The target is a DUF1217 domain-containing protein from Acetobacteraceae, possibly just one domain of it: MPINPYIGVLFGYGSDGGTVMSGSERIGLYKQTLKNEDKATERLSKDAAITRDLDRLQKAIDKAKSPEELLKDPTARRVLLESFGLAGQENNVGLAVKALTADLSKDGNLPSRLTNKAWSAAATTLDFAKSGLDKLRDPKVFAEIRANYIEYKRVDEVSAQSQPVADALHVRSMEDKTPGVYNILGDKILRRVALTLAGLPETIAFQSIESQARQLEKRIDLKQFATPEGREKLIQRYLVMAGDETTSASLISYTV

The starting design is a 63-residue minibinder: MKNSNELLIEIARMLERGGDPDDMYEIIEQRADNAKNEEEMLEVMIAKNFLNDEVKEMERRQQ

The two are predicted to dock like this:
């Protein structure tokens, strides 16, 4: 049974953030974004909408009697998740609550099983299972959340101009170590970057995980992600290649 | 060994038939609970990311 064209839209096929840019324009925007990082951060720290979101989060924290109650507030949940690098994850309330309130001392806890390390990092920082809301009410923890939310918004502004440039910022921020192929496949942004660099269509997502990993490893030297110099080389190549917004494979036929 | 990502295929078919995203998230959560290894968990994460993008697009279209 063929997978309908709807899948292409959902994996970003036909979603280009508005204006089509050339590869050289994307590289120029990338360099400009790096140069202007401090200025943009300062401006956004004073932004009325961002300030309002953070004030709303603070009030929700003050009012809530439990982590579960806090996470049921749509604004609080969204701002928290965005500040932990989990933007777009807010719609599965049950999964978010389960992941963030998990007891991390228990073997097989949900965050430790998730390939996106942002879940376990968030659960560690918030420590909801052992501290309730106490860690979140610590001014140092909230200051970290504020700084992260401002950074998220800075990258979000960049994504409105060019999603590939925002993706490049994500790659730039990676740790100085070789990622596992499964860590790449499970990170929505790294997945998009790696598949583009490999010349692989997003529709390989319908293949087995082993097949996806094999195809990616055959075409990408993952060690290049391990150093700032390697990442910059990959970024320059990605920004050139991402100019073809129609790189998705045909969705007409998919057989098991 | 699997030939395909069965969870993603199931979610895609439910979306095609106009299914309720809440039911799809419940399936995803249940599969996360039952995942026995990294590959099964990765299937879950891929399906969740796919559904999240669909819900966001549905909300955008209603503006």
């Amino acid at each position: 049974m063929p997978i309908n064209p709807y899948i292409g839209v959902l994996f970003g096929y036909g979603s280009d953030g508005g204006t089509v840019m050339s590869g050289s324009e994307r590289i120029g925007l990338y360099k400009q974004t790096l140069k202007n990082e401090d200025k943009a951060t300062e401006r956004l720290s004073k932004d009325a909408a961002i300030t309002r979101d953070l004030d709303r989060l603070q009030k929700a924290i003050d009012k809530a009697k439990s982590p579960e109650e806090l996470l049921k507030d749509p604004t609080a949940r969204r701002v928290l998740l965005e500040s932990f690098g989990l933007a777009g994850q807010e719609n599965n309330v049950g999964l978010a609550v389960k992941a963030l309130t998990a007891d991390l001392s228990k073997d097989g806890n949900l965050p430790s099983r998730l390939t996106n390390k942002a879940w376990s990092a968030a659960a560690t920082t918030l420590d909801f299972a052992k501290s309730g809301l106490d860690k979140l009410r610590d001014p140092k923890v909230f200051a970290e959340i504020r700084a992260n939310y401002i950074e998220y918004k800075r990258v979000d502004e960049v994504s409105a101009q060019s999603q590939p440039v925002a993706d490049a910022l994500h790659v730039r921020s990676m740790e100085d170590k070789t990622p596992g192929v499964y860590n790449i496949l499970g990170d929505k942004i790294l997945r998009r970057v790696a598949l583009t660099l490999a010349g692989l269509p997003e529709t390989i997502a319908f293949q087995s995980i082993e097949s996806q990993a094999r195809q990616l490893e055959k075409r990408i030297d993952l060690k290049q992600f391990a150093t700032p110099e390697g990442r910059e080389k990959l970024i320059q190549r990605y920004l050139v290649m991402a100019g073809d917004e129609t790189t998705s494979a045909s969705l007409i036929s998919y057989t098991v | 060994m699997k030939n395909s990502n069965e969870l993603l295929i199931e979610i895609a078919r439910m979306l095609e038939r106009g299914g309720d995203p809440d039911d799809m998230y419940e399936i995803i959560e249940q599969r996360a609970d039952n995942a026995k290894n990294e590959e099964e968990m990765l299937e879950v994460m891929i399906a969740k990311n796919f559904l999240n993008d669909e819900v966001k697009e549905m909300e955008r279209r209603q503006q």

The binder's N5 and first helix rest on target A205 and F206. Its second helix meets target N91, N92, K98 and R113, while its third runs from target Y182 and I209 to Q89 and K188.

All structures and outcomes here are computed; none comes from an experiment. Each variant is built on, and compared with, the best design so far, the incumbent. Edits always refer to binder residues.

## Variant 1: D33L/L42A

D33L/L42A is predicted to bind more tightly and becomes the incumbent. L33 trades a salt bridge with target K98 for packing, plausibly against the lysine's hydrocarbon stem. A42 keeps target Y182 and I209 but releases L185, and binder M45 gains target T115 and G186. The smaller alanine may let helix 3 settle closer, though neither edit is tested alone.

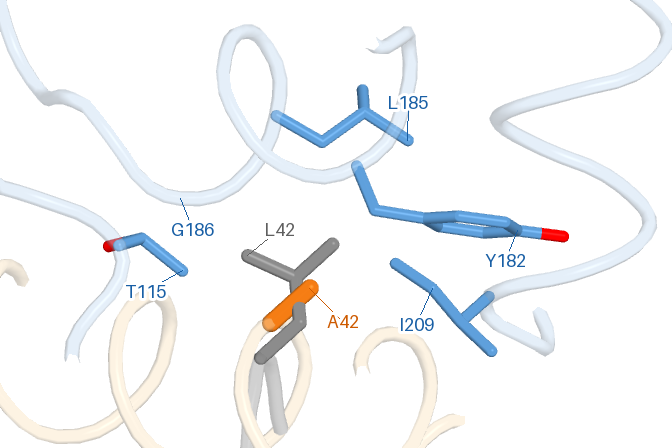
L42A near target Y182, L185 and I209, with the old side chain gray, the new one orange and target residues blue. The close-ups each come from a single predicted structure, whose polar contacts are dashed; some don't hold up in repeat predictions, and the text doesn't count them.

## Variant 2: N5H/R13K/I28R

With N5H/R13K/I28R, the modelled interaction gets much weaker. No reliable pose emerges. N5 had hydrogen-bonded to the target backbone at A205 and F206, whereas R13 and I28 contributed little contact. That makes N5H a suspect, without proving it.

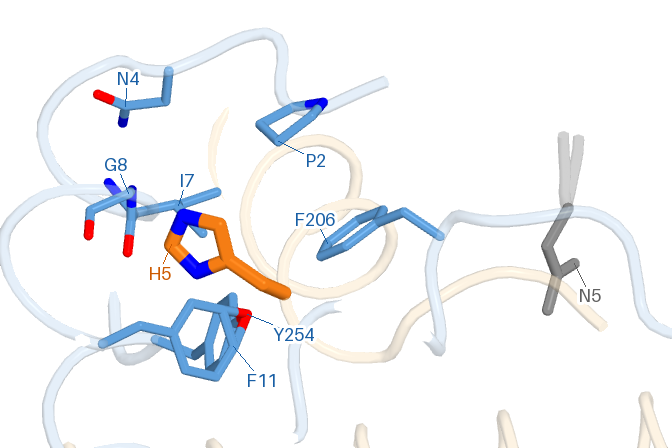
N5H laid onto the earlier pose, near target F11 and F206.

## Variant 3: L8N/R13V/L15V

L8N/R13V/L15V is expected to hurt badly. N8 still touches target F206 and hydrogen-bonds to the A205 backbone, but binder N5 and I9 both lose F206. Positions 13 and 15 make no lasting contact before or after. New polar contacts seem a poor exchange for covering that aromatic ring.

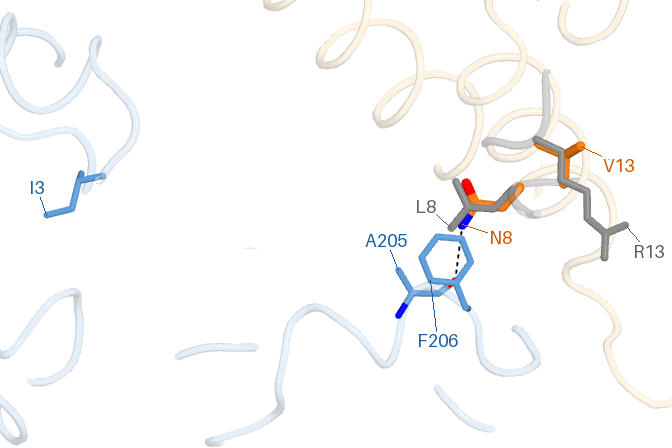
L8N/R13V with target I3, A205 and F206.

## Variant 4: N5V/R13N

Predicted binding is sharply reduced by N5V/R13N. Valine packs against target F206, but both of N5's hydrogen bonds disappear, and binder I9 leaves the ring. N13 gains a hydrogen bond to target N4, apparently too little compensation.

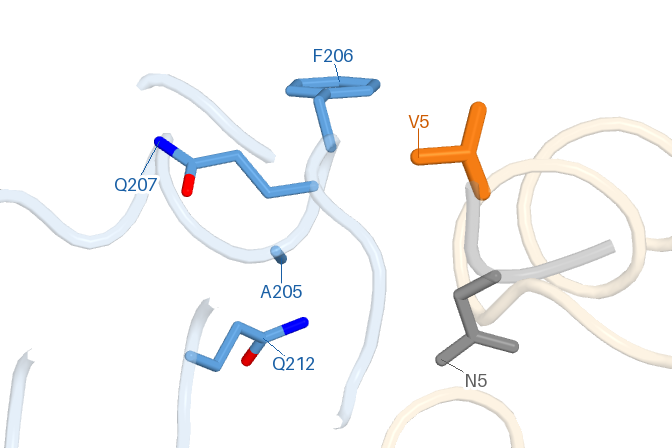
N5V beside target A205, F206 and Q207.

## Variant 5: A32I/A42D

A32I/A42D is predicted to bind far more weakly. The binder adopts a different pose, with neither position holding onto the target. A32's backbone bond to target R113 is gone, as is A42's packing on target Y182 and I209. Burying an aspartate there would probably be costly, and isoleucine may crowd position 32.

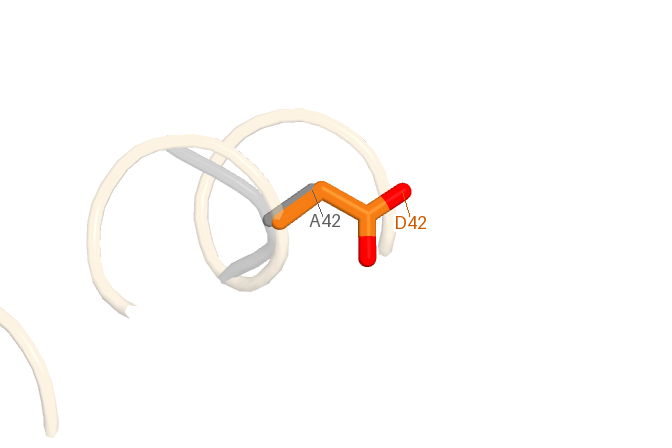
A42D, with the old binder laid onto the new pose and no target residue close enough to draw.

## Variant 6: K2P/A32K/K48Q

K2P/A32K/K48Q greatly weakens the modelled interaction. K2 had only grazed target S208, A32 had bonded to target R113, and K48 had engaged target Q89, N92 and L95. Lysine at 32 might repel R113, but without a trustworthy pose the cause stays open.

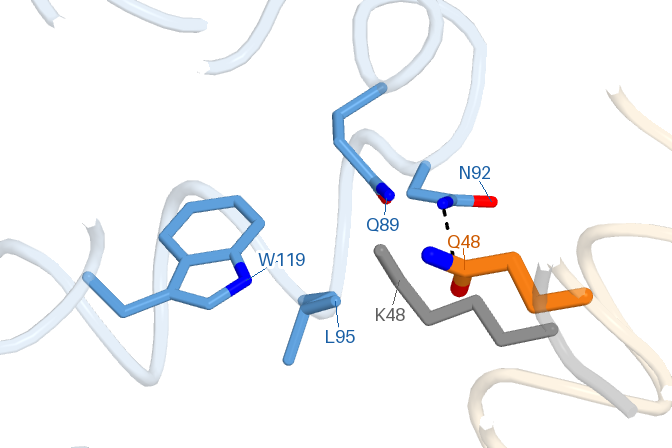
K48Q among target Q89, N92 and L95.

## Variant 7: S4D/Y25E/E38Y

For S4D/Y25E/E38Y, predicted binding drops steeply. Position 4 remains marginal. E25 hydrogen-bonds to target N92, replacing the tyrosine's packing on N91 and N92, while Y38 leaves target Y182 for R113 and T115. Binder K48 also loses target Q89 and N92, so the damage may be spread across the interface.

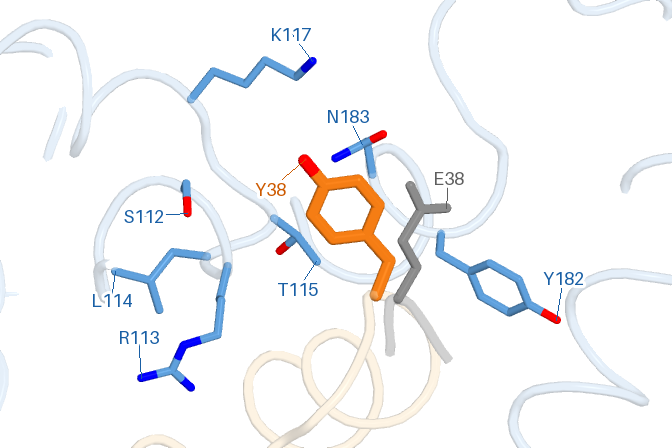
E38Y near target R113, T115 and Y182.

## Variant 8: L33Q/E59D

L33Q/E59D is expected to hurt a great deal. The pose becomes uncertain. Since E59 only brushed target N91, replacing the leucine that packed on target K98 with a polar side chain is the likelier cause.

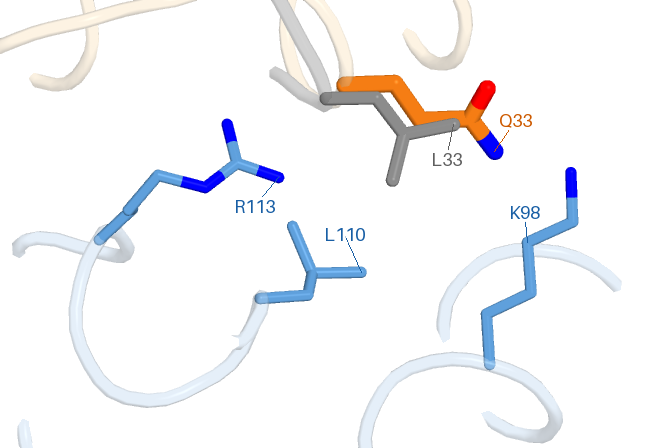
L33Q beside target K98, L110 and R113.

## Variant 9: L33D/N52T

L33D/N52T is predicted to bind more weakly. D33 restores the salt bridge to target K98, while T52 merely packs on target G88, whose backbone N52 had hydrogen-bonded. The result fits a preference for leucine at 33, but the lost hydrogen bond could also explain it.

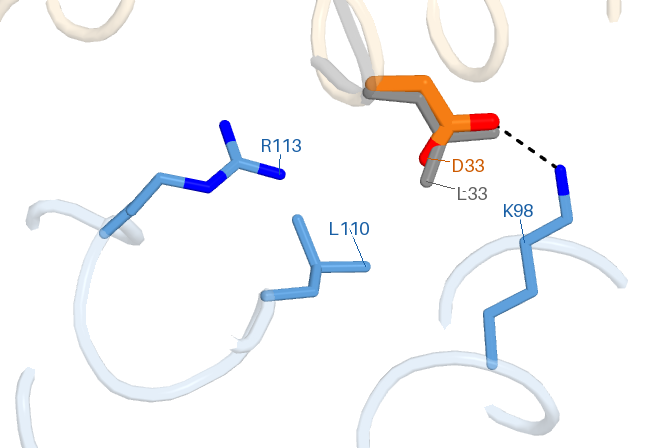
L33D with target K98, L110 and R113.

## Variant 10: I9V/A35Y/N52T

The modelled interaction gets weaker with I9V/A35Y/N52T. V9 retains target F206. Y35 packs and hydrogen-bonds with target R113, where alanine offered only a backbone bond, but binder A32 and M41 lose that arginine. T52 again forfeits the bond to target G88, a possible common cause with variant 9.

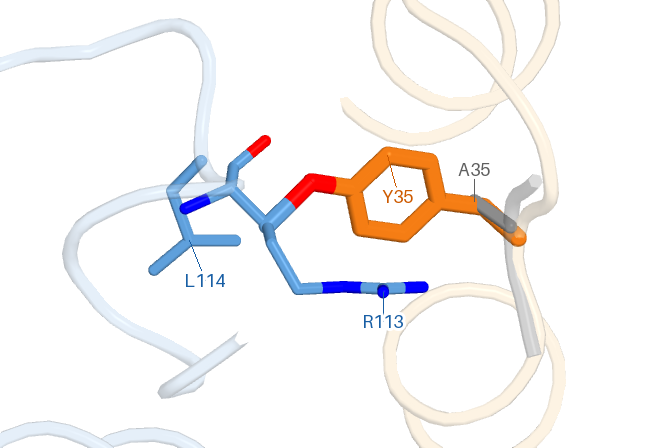
A35Y next to target R113 and L114.

## Variant 11: R13I/E39D/E59Q

R13I/E39D/E59Q reduces predicted binding substantially. No dependable pose results. Of the replaced residues, only E39 had a firm contact, with target Y182. Aspartate is shorter and less favorable in helices, but the contacts alone do not explain so large a loss.

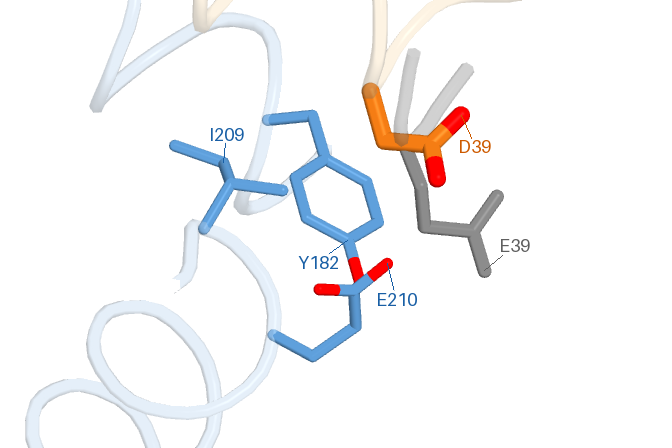
E39D near target Y182, I209 and E210.

## Variant 12: E16Q/E38P/E54Q

E16Q/E38P/E54Q is expected to help, and it becomes the incumbent. P38 packs on target Y182 as the glutamate did. E16 and E54 had only skimmed the target's chain ends, and neither glutamine makes a stable contact. The contacts leave the gain unexplained; removing three negative charges, or stiffening the start of helix 3 with proline, might contribute.

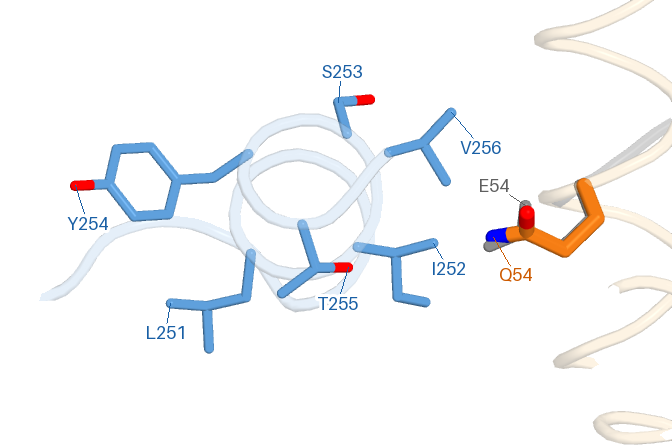
E54Q near target residues L251 through V256.

## Variant 13: L8Q/F50M/R61Y

Predicted binding is reduced with L8Q/F50M/R61Y. Q8 keeps leucine's contacts with target A205 and F206, M50 reaches target L10 where F50 had no firm hold, and position 61 stays uninvolved. A polar residue may suit the F206 patch poorly, echoing variant 3. Binder E43 also approaches target E210, a possible repulsion.

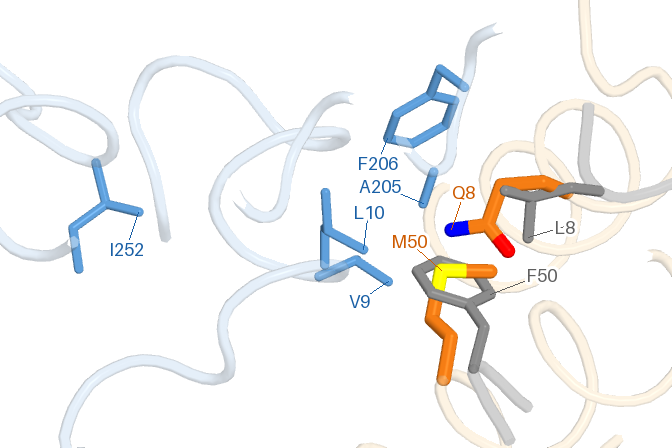
L8Q/F50M with target L10, A205 and F206.

## Variant 14: K48T/V55Y

K48T/V55Y leaves predicted binding essentially unchanged, so the incumbent stays. T48 gives up lysine's hydrogen bond to target Q89 and its packing on N92 and L95. Meanwhile, Y55 packs on target N91, which valine only grazed, and binder N49 picks up Q89. Gains and losses may cancel.

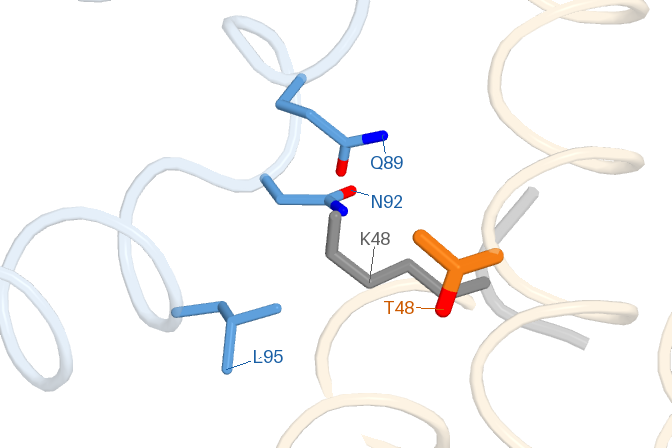
K48T beside target Q89, N92 and L95.

## Variant 15: Y25Q/N49Q

Y25Q/N49Q is predicted to bind much more weakly. The pose shifts, and Q25 hardly reaches target N91, losing the ring's packing there and on N92. Q49 keeps target K188 but drops the hydrogen bond to the G186 backbone, perhaps because it is too long. As in variant 7, removing Y25 accompanies a large loss.

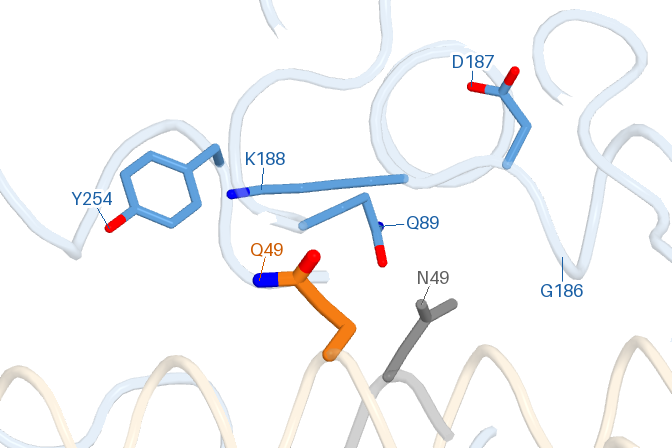
N49Q near target Q89, G186 and K188.

## Variant 16: K48Q/F50L

With K48Q/F50L, the modelled interaction gets stronger, making this the incumbent. Q48 hydrogen-bonds to target N92 as well as Q89, though it releases L95. L50 packs on target F11, where phenylalanine had no consistent partner, and helix 1 gains target Y6 and L10. Either edit could be responsible, but K48Q alone seems unlikely to explain variant 6.

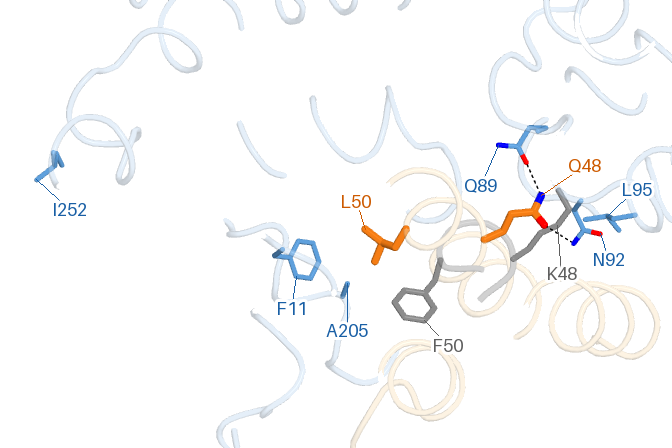
K48Q/F50L with target F11, Q89, N92 and L95.

## Variant 17: E29I/E39L

Predicted binding is about the same with E29I/E39L, and the edits are not kept. I29 exchanges a salt bridge with target K98 for packing on K98 and N92, retaining G94 and L95. L39 extends from target Y182 to I209 and E210. The extra packing may be offset by binder Y25 losing its hydrogen bonds to target N91 and N92.

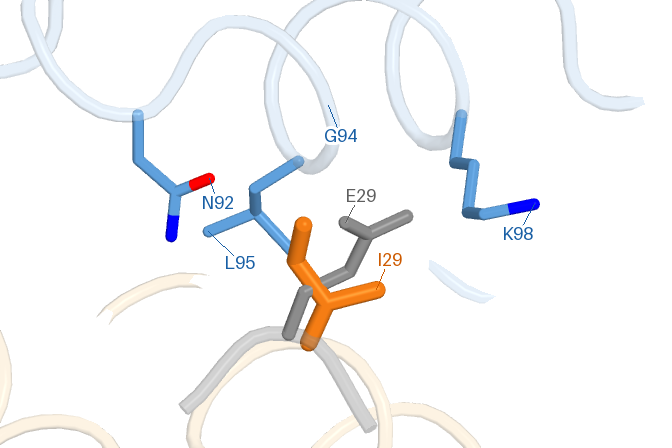
E29I among target N92, G94, L95 and K98.

## What the target wants

The best design is variant 16, which carries E16Q/D33L/E38P/L42A/K48Q/F50L/E54Q and is predicted to bind far more tightly than the start, with a confidently modelled interface.

Its sequence is: MKNSNELLIEIARMLQRGGDPDDMYEIIEQRALNAKNPEEMAEVMIAQNLLNDQVKEMERRQQ

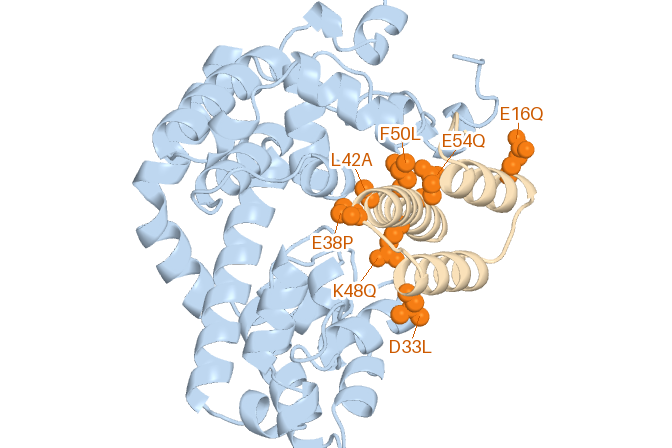
The final complex, with the target pale blue, the binder pale orange and side chains that differ from the start as orange spheres.

Because edits came in groups, these preferences are inferences. Around target F206, the predictions favor hydrogen-bonding N5 with hydrophobic L8 and I9. Helix 1 also covers target Y6, V9 and L10, and binder L50 adds nonpolar contact with target F11.

On helix 2, they favor aromatic Y25 against target N91 and N92, small A32 beside target R113, and leucine at 33 against target K98. Position 29 appears to accept glutamate or isoleucine.

On helix 3, they favor compact P38 and A42 at target Y182, with M41 and M45 packing around target T115. Farther along, the side-chain amides of Q48, N49 and N52 bond to target Q89, N92, G186 and G88, while binder D53 pairs with target K188.

The predictions argue against polar residues at 8 or 33, bulk at 32, aspartate at 42, and giving up the Y25 ring or the hydrogen bonds of N5, N49 and N52.